# Fitting a nanobody to a helix of an ArsR family regulator

A protein helix offers a binder no deep pocket. At this site, leucines lie among charged and polar side chains, so a binder must cover greasy surface without burying polar groups that have no partner. The target is an ArsR family transcriptional regulator from Bacillota, and the binder is a 121-residue nanobody. All structures and binding outcomes here come from computation, with nothing measured.

Target sequence: MASDIWVMQAEIFKAVGHPTRVRIVESLRDGERCVCEIMAELELEQSNVSQHLAVLKKAGILGSRKDGMKMMYWVRQDAAFRMLDHAREILLQQAHERLELLNQ

Starting nanobody: DVQLQESGGGSVQAGGSLTLSCTASGLDNGMRFMGWYRQAPGKERELIATITNDGFIKYKDSVQGRFIITRDNTGDNTKSTVTLQMNRLKPEDTAVYYCNTAKVATLRQTWGQGTRVTVSS

The predicted pose of the binder on its target:
């Protein structure tokens, strides 16, 4: 079955590796949201948001459930947030190093 | 345009504490470093502490454990206040302290006027 853990890890990174999908995951830190709330926060059209939600769900990052006429989404594992936090730390560390050099 | 206003400098005996404050206005929504540099007479200006919008903090080794940087995360995205609590001050901390902000994406900077801190033995 999944005989190469590194391939499986890469699929997780690919699923999150898009600015819109990063924003979607970040919007869910405080709990589940419906598609309408995600659309409003990100200021994106439904077809665009739905495509990105499907990618994240297929990769197992998001769960979904119907609540009446709404489709609700949430992040299944908190590890997804930590992954984004580590990526941000790398970016900020690099930017800080450049900032230090600019001033002497 | 971004404006910085510093306060809190002054004189203190070694072992004492001072708190510096910097209020930034005219900010946009971008990720920014806010922080403090210092420059002693005849020395290069050095970056001593920074904090970002989301709480990423860096200290220079010489102040780590003694200085505490904090950022007000309330309300208006166009304003922010950063505080540097300086504890267990030493004569070598004597310098002009400058508030600074830099956009993460471009590293465009704005500087405060500086505030003098004098630590006497």

Residues are numbered sequentially along each chain, without an antibody numbering scheme. The binder's three recognition loops, CDR1 to CDR3, and some framework residues meet the target between R88 and N103. Each round edits the best design so far, called the template. Edited positions always belong to the binder.

## Round 1

Binding to the target under three CDR2 edits, T to R at position 50, T to W at position 52 and F to W at position 56, is predicted to be severely impaired. In the template, T50 hydrogen-bonds to target H96, T52 touches target L92, and F56 covers target L92 and Q93. The variant cannot be placed reliably, so no new contacts explain the loss. The template stays.

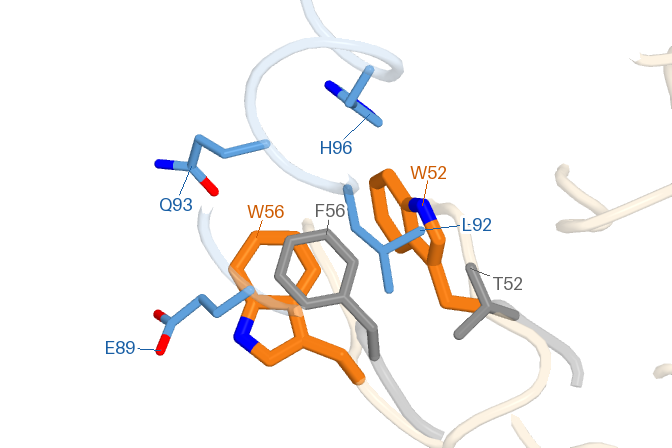
F56W and T52W are laid onto the earlier pose near target E89, L92, Q93 and H96, with old side chains gray, new ones orange and target residues blue. In every panel, a dashed line is a polar contact in that particular model; some don't hold up in repeat predictions, and the text doesn't count them.

## Round 2

Incorporating T to G at position 52, K to T at position 58 and L to Y at position 107 is expected to reduce affinity sharply. No dependable pose emerges. The edits trim side chains that meet target L92 and H96, and replace the CDR3 leucine lying against target R98, L99 and L102. Any of these could be responsible.

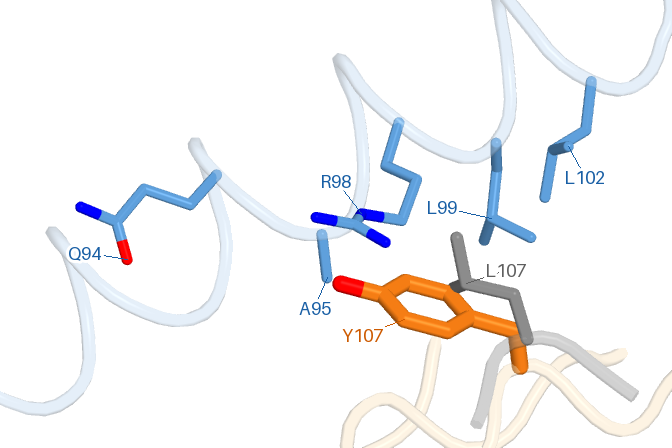
L107Y is shown with target Q94, A95, R98, L99 and L102.

## Round 3

Changing T to I at position 50 and K to F at position 58 produces much looser predicted binding than the template. Both original residues contact target H96. The variant's placement is uncertain, but surrounding a histidine with purely nonpolar groups may deprive it of a hydrogen-bond partner.

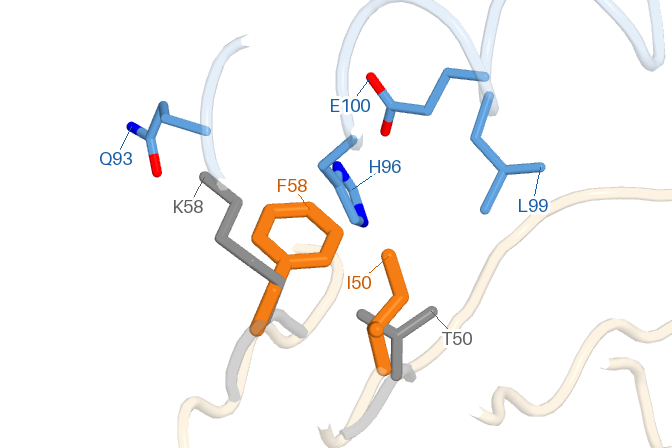
K58F and T50I are laid onto the earlier pose beside target Q93, H96, L99 and E100.

## Round 4

The variant with M to I at position 31 and T to R at position 50 is predicted to bind more tightly than the template. In CDR1, position 31 only grazes target L92 before and after. R50 keeps the hydrogen bond to target H96, reaches L99 and forms a salt bridge with E100. Arginine suits this mixed patch, having a greasy stem and a charged tip.

Nearby, binder Y37 and K58 gain hydrogen bonds to target E100 and Q93, respectively, and binder F56 reaches target H96 as binder L47 leaves it. The contacts point to R50, although it is not tested alone. This becomes the template.

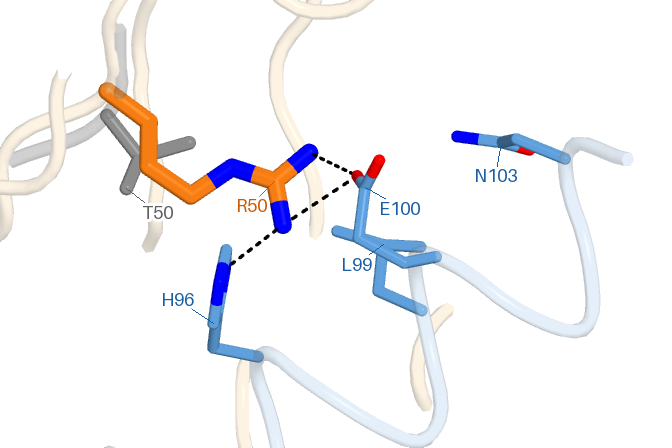
T50R is shown with target H96, L99, E100 and N103.

## Round 5

If you change F to L at position 56 and R to A at position 108, predicted binding goes down. F56 spans target L92, Q93 and H96, whereas leucine reaches only L92. Position 108 in CDR3 has no lasting contact either way, so the lost ring is the likelier cause.

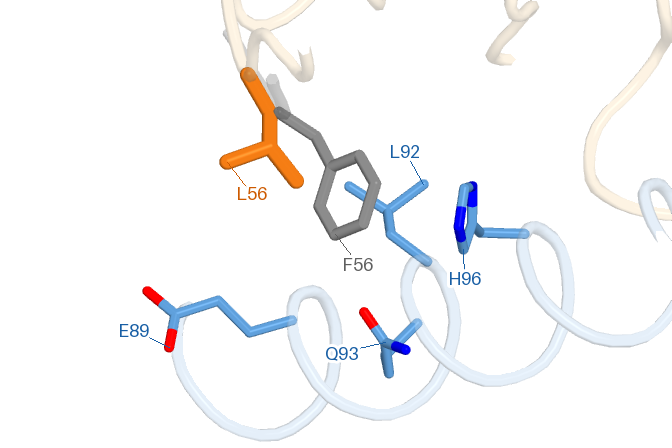
F56L is shown with target E89, L92, Q93 and H96.

## Round 6

Within the binder, changing D to M at position 54 and F to H at position 56 decreases computed affinity. Methionine still touches target R88 but cannot form aspartate's salt bridge. The new histidine meets only target L92, and binder K58 loses its bond to target Q93. Either edit could contribute.

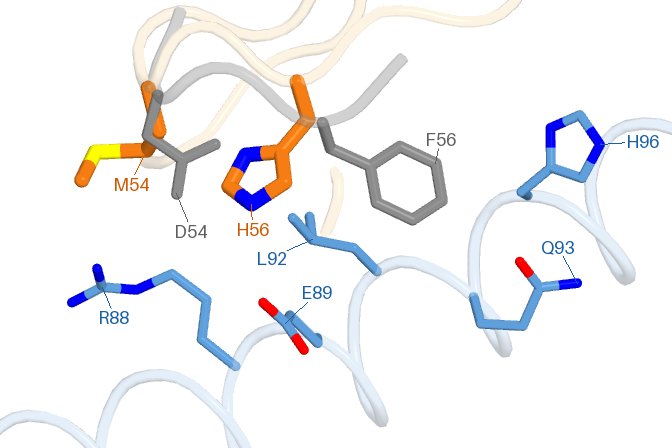
F56H and D54M are shown with target R88, E89, L92, Q93 and H96.

## Round 7

Binding under R to A at position 50 and K to P at position 58 is predicted to be heavily impaired, with no trustworthy pose. The edits remove the side chains that bond to target Q93, H96 and E100. Proline may also distort the binder's strand.

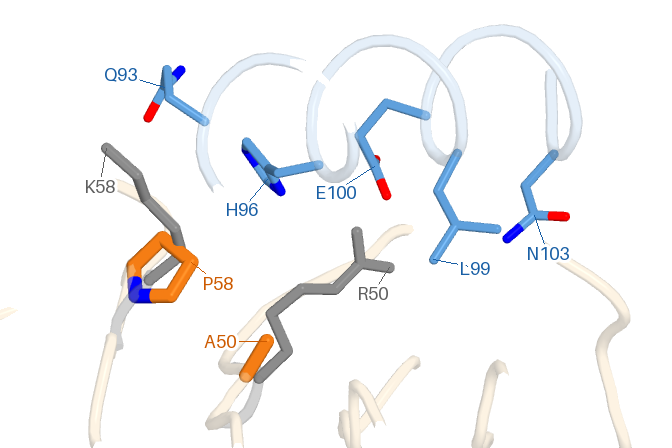
R50A and K58P are laid onto the earlier pose near target Q93, H96, L99, E100 and N103.

## Round 8

Incorporating F to N at position 33 and A to W at position 102 is expected to cut affinity steeply. F33 in CDR1 rests against target A95, H96 and L99, and A102 in CDR3 also touches L99. The variant has no settled position, but asparagine offers less nonpolar surface, and tryptophan may not fit where alanine does.

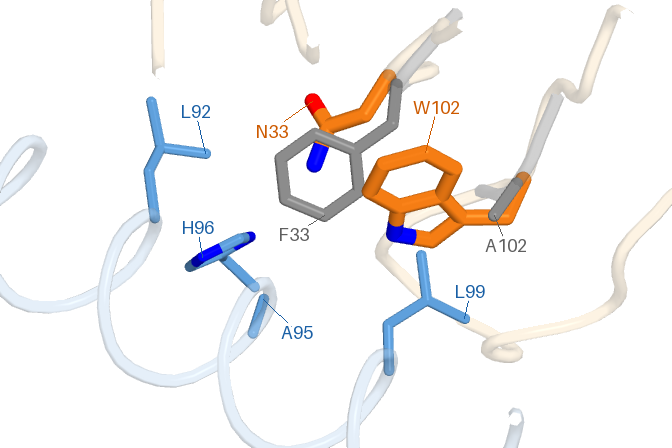
F33N and A102W are laid onto the earlier pose beside target L92, A95, H96 and L99.

## Round 9

Changing F to Y at position 33 and A to S at position 102 produces far looser predicted binding, again without a reliable pose. Each edit adds only a hydroxyl near target L99. A plausible inference is that this snug, greasy spot has neither room nor a partner for at least one of them.

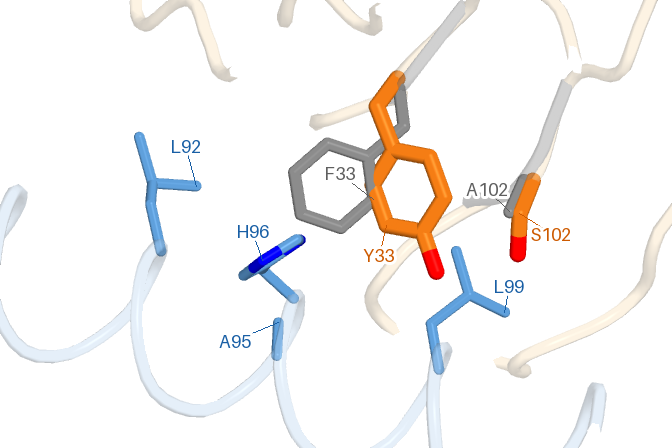
F33Y and A102S are laid onto the earlier pose beside target L92, A95, H96 and L99.

## Round 10

The variant with F to H at position 33 and D to E at position 54 is predicted to bind much less tightly than the template. Its contacts cannot be read with confidence. Glutamate preserves the charge facing target R88, so suspicion falls more on the polar ring beside target A95 and L99.

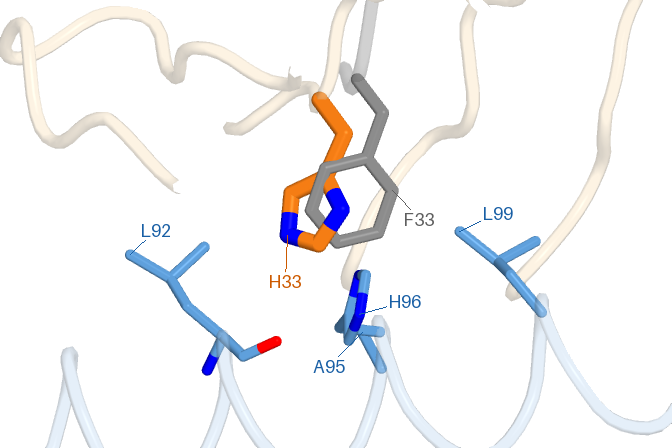
F33H is shown with target L92, A95, H96 and L99.

## Round 11

If you change N to S at position 29, R to T at position 50 and F to Y at position 56, predicted binding falls. Position 29 in CDR1 stays clear of the target. T50 touches target H96 but lacks arginine's hydrogen bond, salt bridge and L99 contact, while Y56 retains only target L92.

Binder L47 returns to target H96, but binder Y37, K58 and L107 lose their links to target E100, Q93 and L102, respectively. Much of round 4's network is undone, which probably explains the decline.

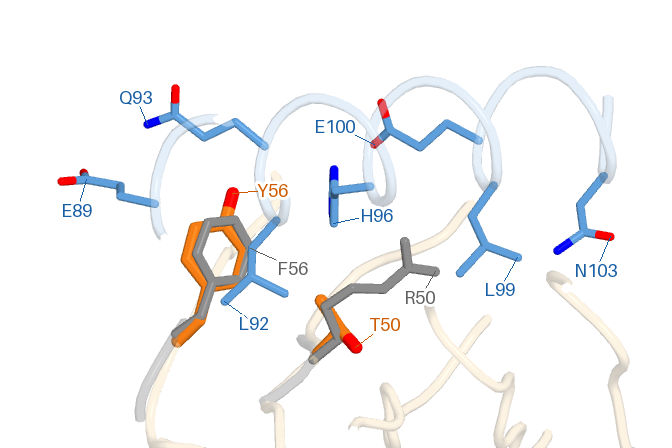
F56Y and R50T are shown with target E89, L92, Q93, H96, L99, E100 and N103.

## Round 12

Changing F to G at position 33, D to L at position 54 and K to L at position 58 greatly decreases computed affinity. No credible pose remains. The ring over target L99 disappears along with the polar partners of target R88 and Q93, so the blame cannot be divided.

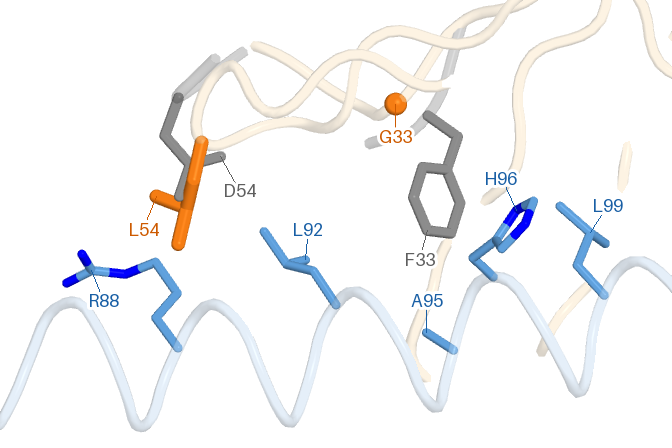
D54L and F33G are laid onto the earlier pose near target R88, L92, A95, H96 and L99.

## Round 13

Binding under G to S at position 55 and F to W at position 56 is predicted to be improved. Position 55 makes no persistent contact. W56 gives up target Q93 but holds both L92 and H96, which leucine, histidine and tyrosine do not manage in their variants. Binder F33 now reaches target L92 too. The broad indole may cover this surface better, though serine could help by shaping CDR2. Both edits enter the template.

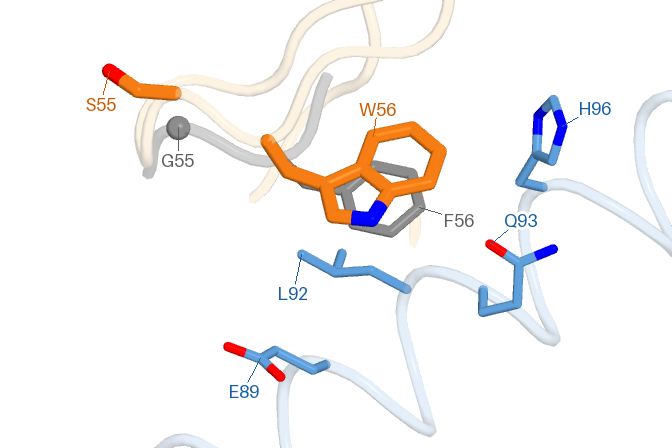
F56W and G55S are shown with target E89, L92, Q93 and H96.

## Round 14

Incorporating R to T at position 32, T to W at position 52 and K to R at position 103 is expected to boost affinity. Binder positions 32 and 103 stay out of steady contact. W52 extends from target L92 to R88, and binder V104 gains target A95. Binder D54 loses its salt bridge to R88, perhaps offset by the indole lying against that arginine. The variant becomes the template.

It now contains every edit from round 1, which fared badly. The surrounding sequence evidently matters, although the contacts do not show why.

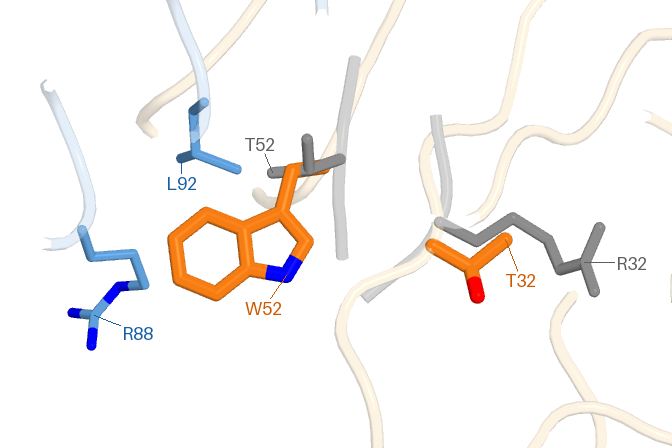
T52W and R32T are shown with target R88 and L92.

## Round 15

Changing R to V at position 50 and A to L at position 102 produces far looser predicted binding than the template. The pose is unresolved. Valine cannot bond to target H96 or E100, and leucine may crowd target L99.

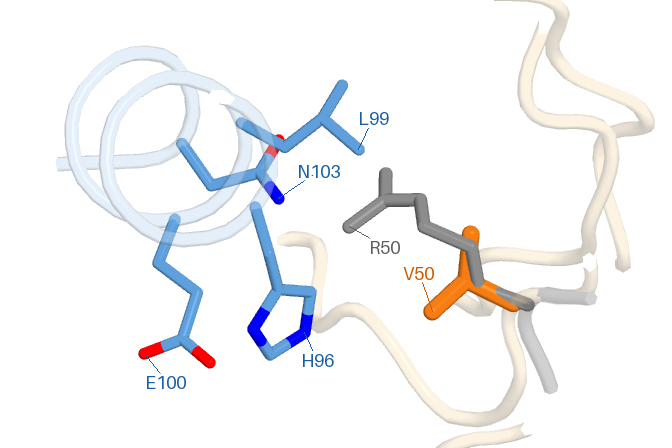
R50V is shown with target H96, L99, E100 and N103.

## Round 16

The variant with I to L at position 31, V to I at position 104 and L to V at position 107 is predicted to bind less tightly. In the template, I31 touches target R88 and L92, but L31 holds neither. I104 keeps target L92 and A95, while the shorter V107 keeps R98, L99 and L102 but loses A95. All three remain hydrophobic, so shape and reach probably matter.

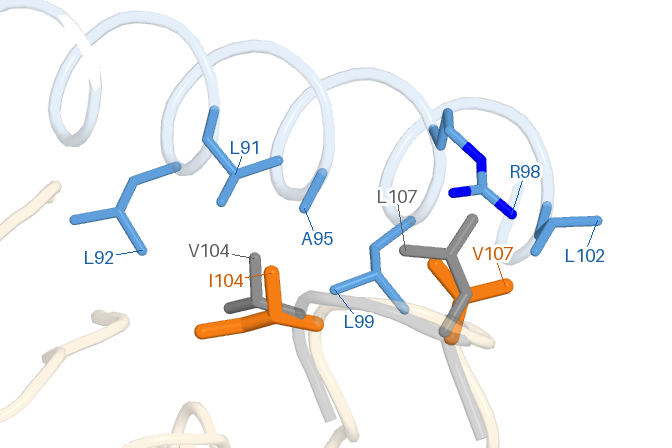
L107V and V104I are shown with target L91, L92, A95, R98, L99 and L102.

## Round 17

If you change R to W at position 50, A to L at position 102 and V to A at position 104, predicted binding drops steeply. No convincing placement is found. Tryptophan lacks the charge that pairs with target E100, and the CDR3 edits add bulk at target L99 while withdrawing it from L92 and A95.

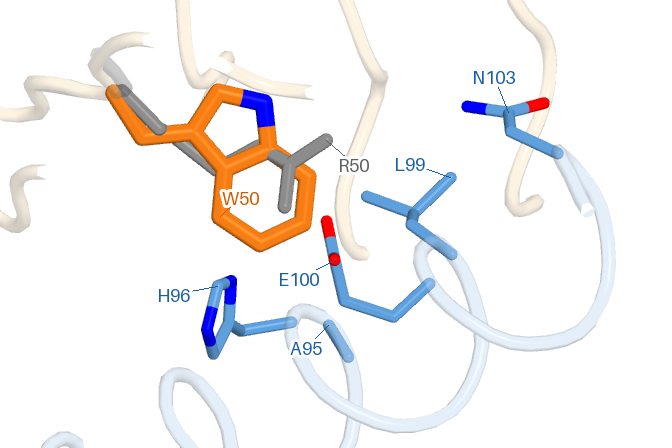
R50W is laid onto the earlier pose near target A95, H96, L99, E100 and N103.

## Round 18

Changing I to F at position 31 and R to N at position 50 sharply decreases computed affinity and leaves the pose in doubt. Asparagine is polar but short and neutral, so it cannot reproduce the salt bridge to target E100. Phenylalanine may also fit poorly beside target R88 and L92.

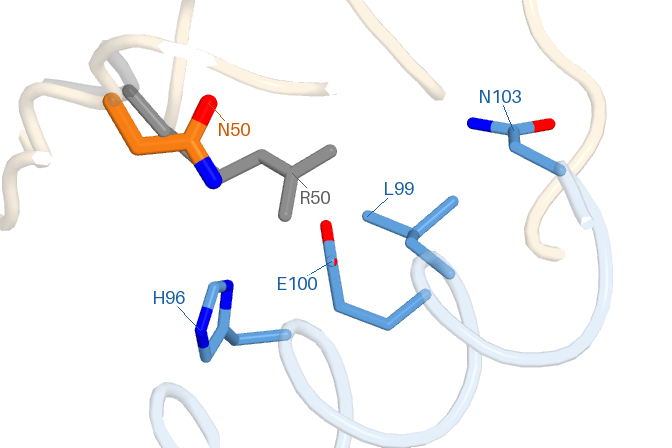
R50N is laid onto the earlier pose near target H96, L99, E100 and N103.

## Round 19

Binding under F to W at position 33 and L to D at position 107 is predicted to be badly impaired. The variant cannot be located reliably. Tryptophan may overfill the space between target L92 and L99, while aspartate puts a charge beside L99 and L102 that nearby R98 may not offset.

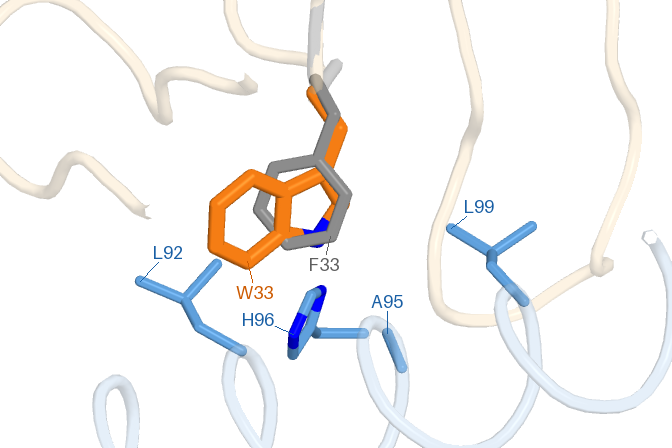
F33W is laid onto the earlier pose beside target L92, A95, H96 and L99.

## The resulting design

The best design is the template from round 14, carrying the edits of rounds 4, 13 and 14. It is predicted to bind far better than the start, with moderate confidence in the modelled interface.

Final nanobody: DVQLQESGGGSVQAGGSLTLSCTASGLDNGITFMGWYRQAPGKERELIARIWNDSWIKYKDSVQGRFIITRDNTGDNTKSTVTLQMNRLKPEDTAVYYCNTARVATLRQTWGQGTRVTVSS

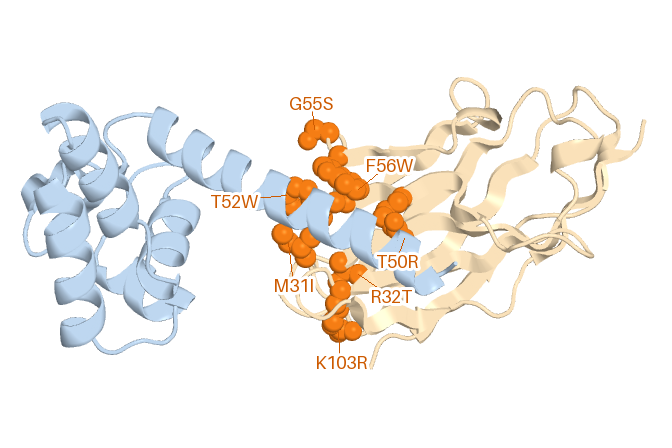
The whole final complex shows the target in pale blue and the binder in pale orange, with side chains that differ from the start as orange spheres.

## What this target wants

The predictions favor close nonpolar cover over target L92, A95, L99 and L102. Binder F33 lies at the center, supported by a small A102 and the aliphatic I31, V104 and L107. Tryptophans at binder positions 52 and 56 extend the cover toward target R88 and H96, and W56 hydrogen-bonds to target E89 in the final model.

Along the polar edge, the predictions favor long, positive side chains: binder R50 for target H96 and E100, and binder K58 for target Q93 and H96. Binder Y37, Q109 and W111, never edited, meet target N103.

They disfavor giving up R50, replacing F33 or K58, enlarging A102 or making it polar, and replacing L107. Because edits always come in groups, these cautions rest on recurring patterns, and any new combination needs to be judged as a whole.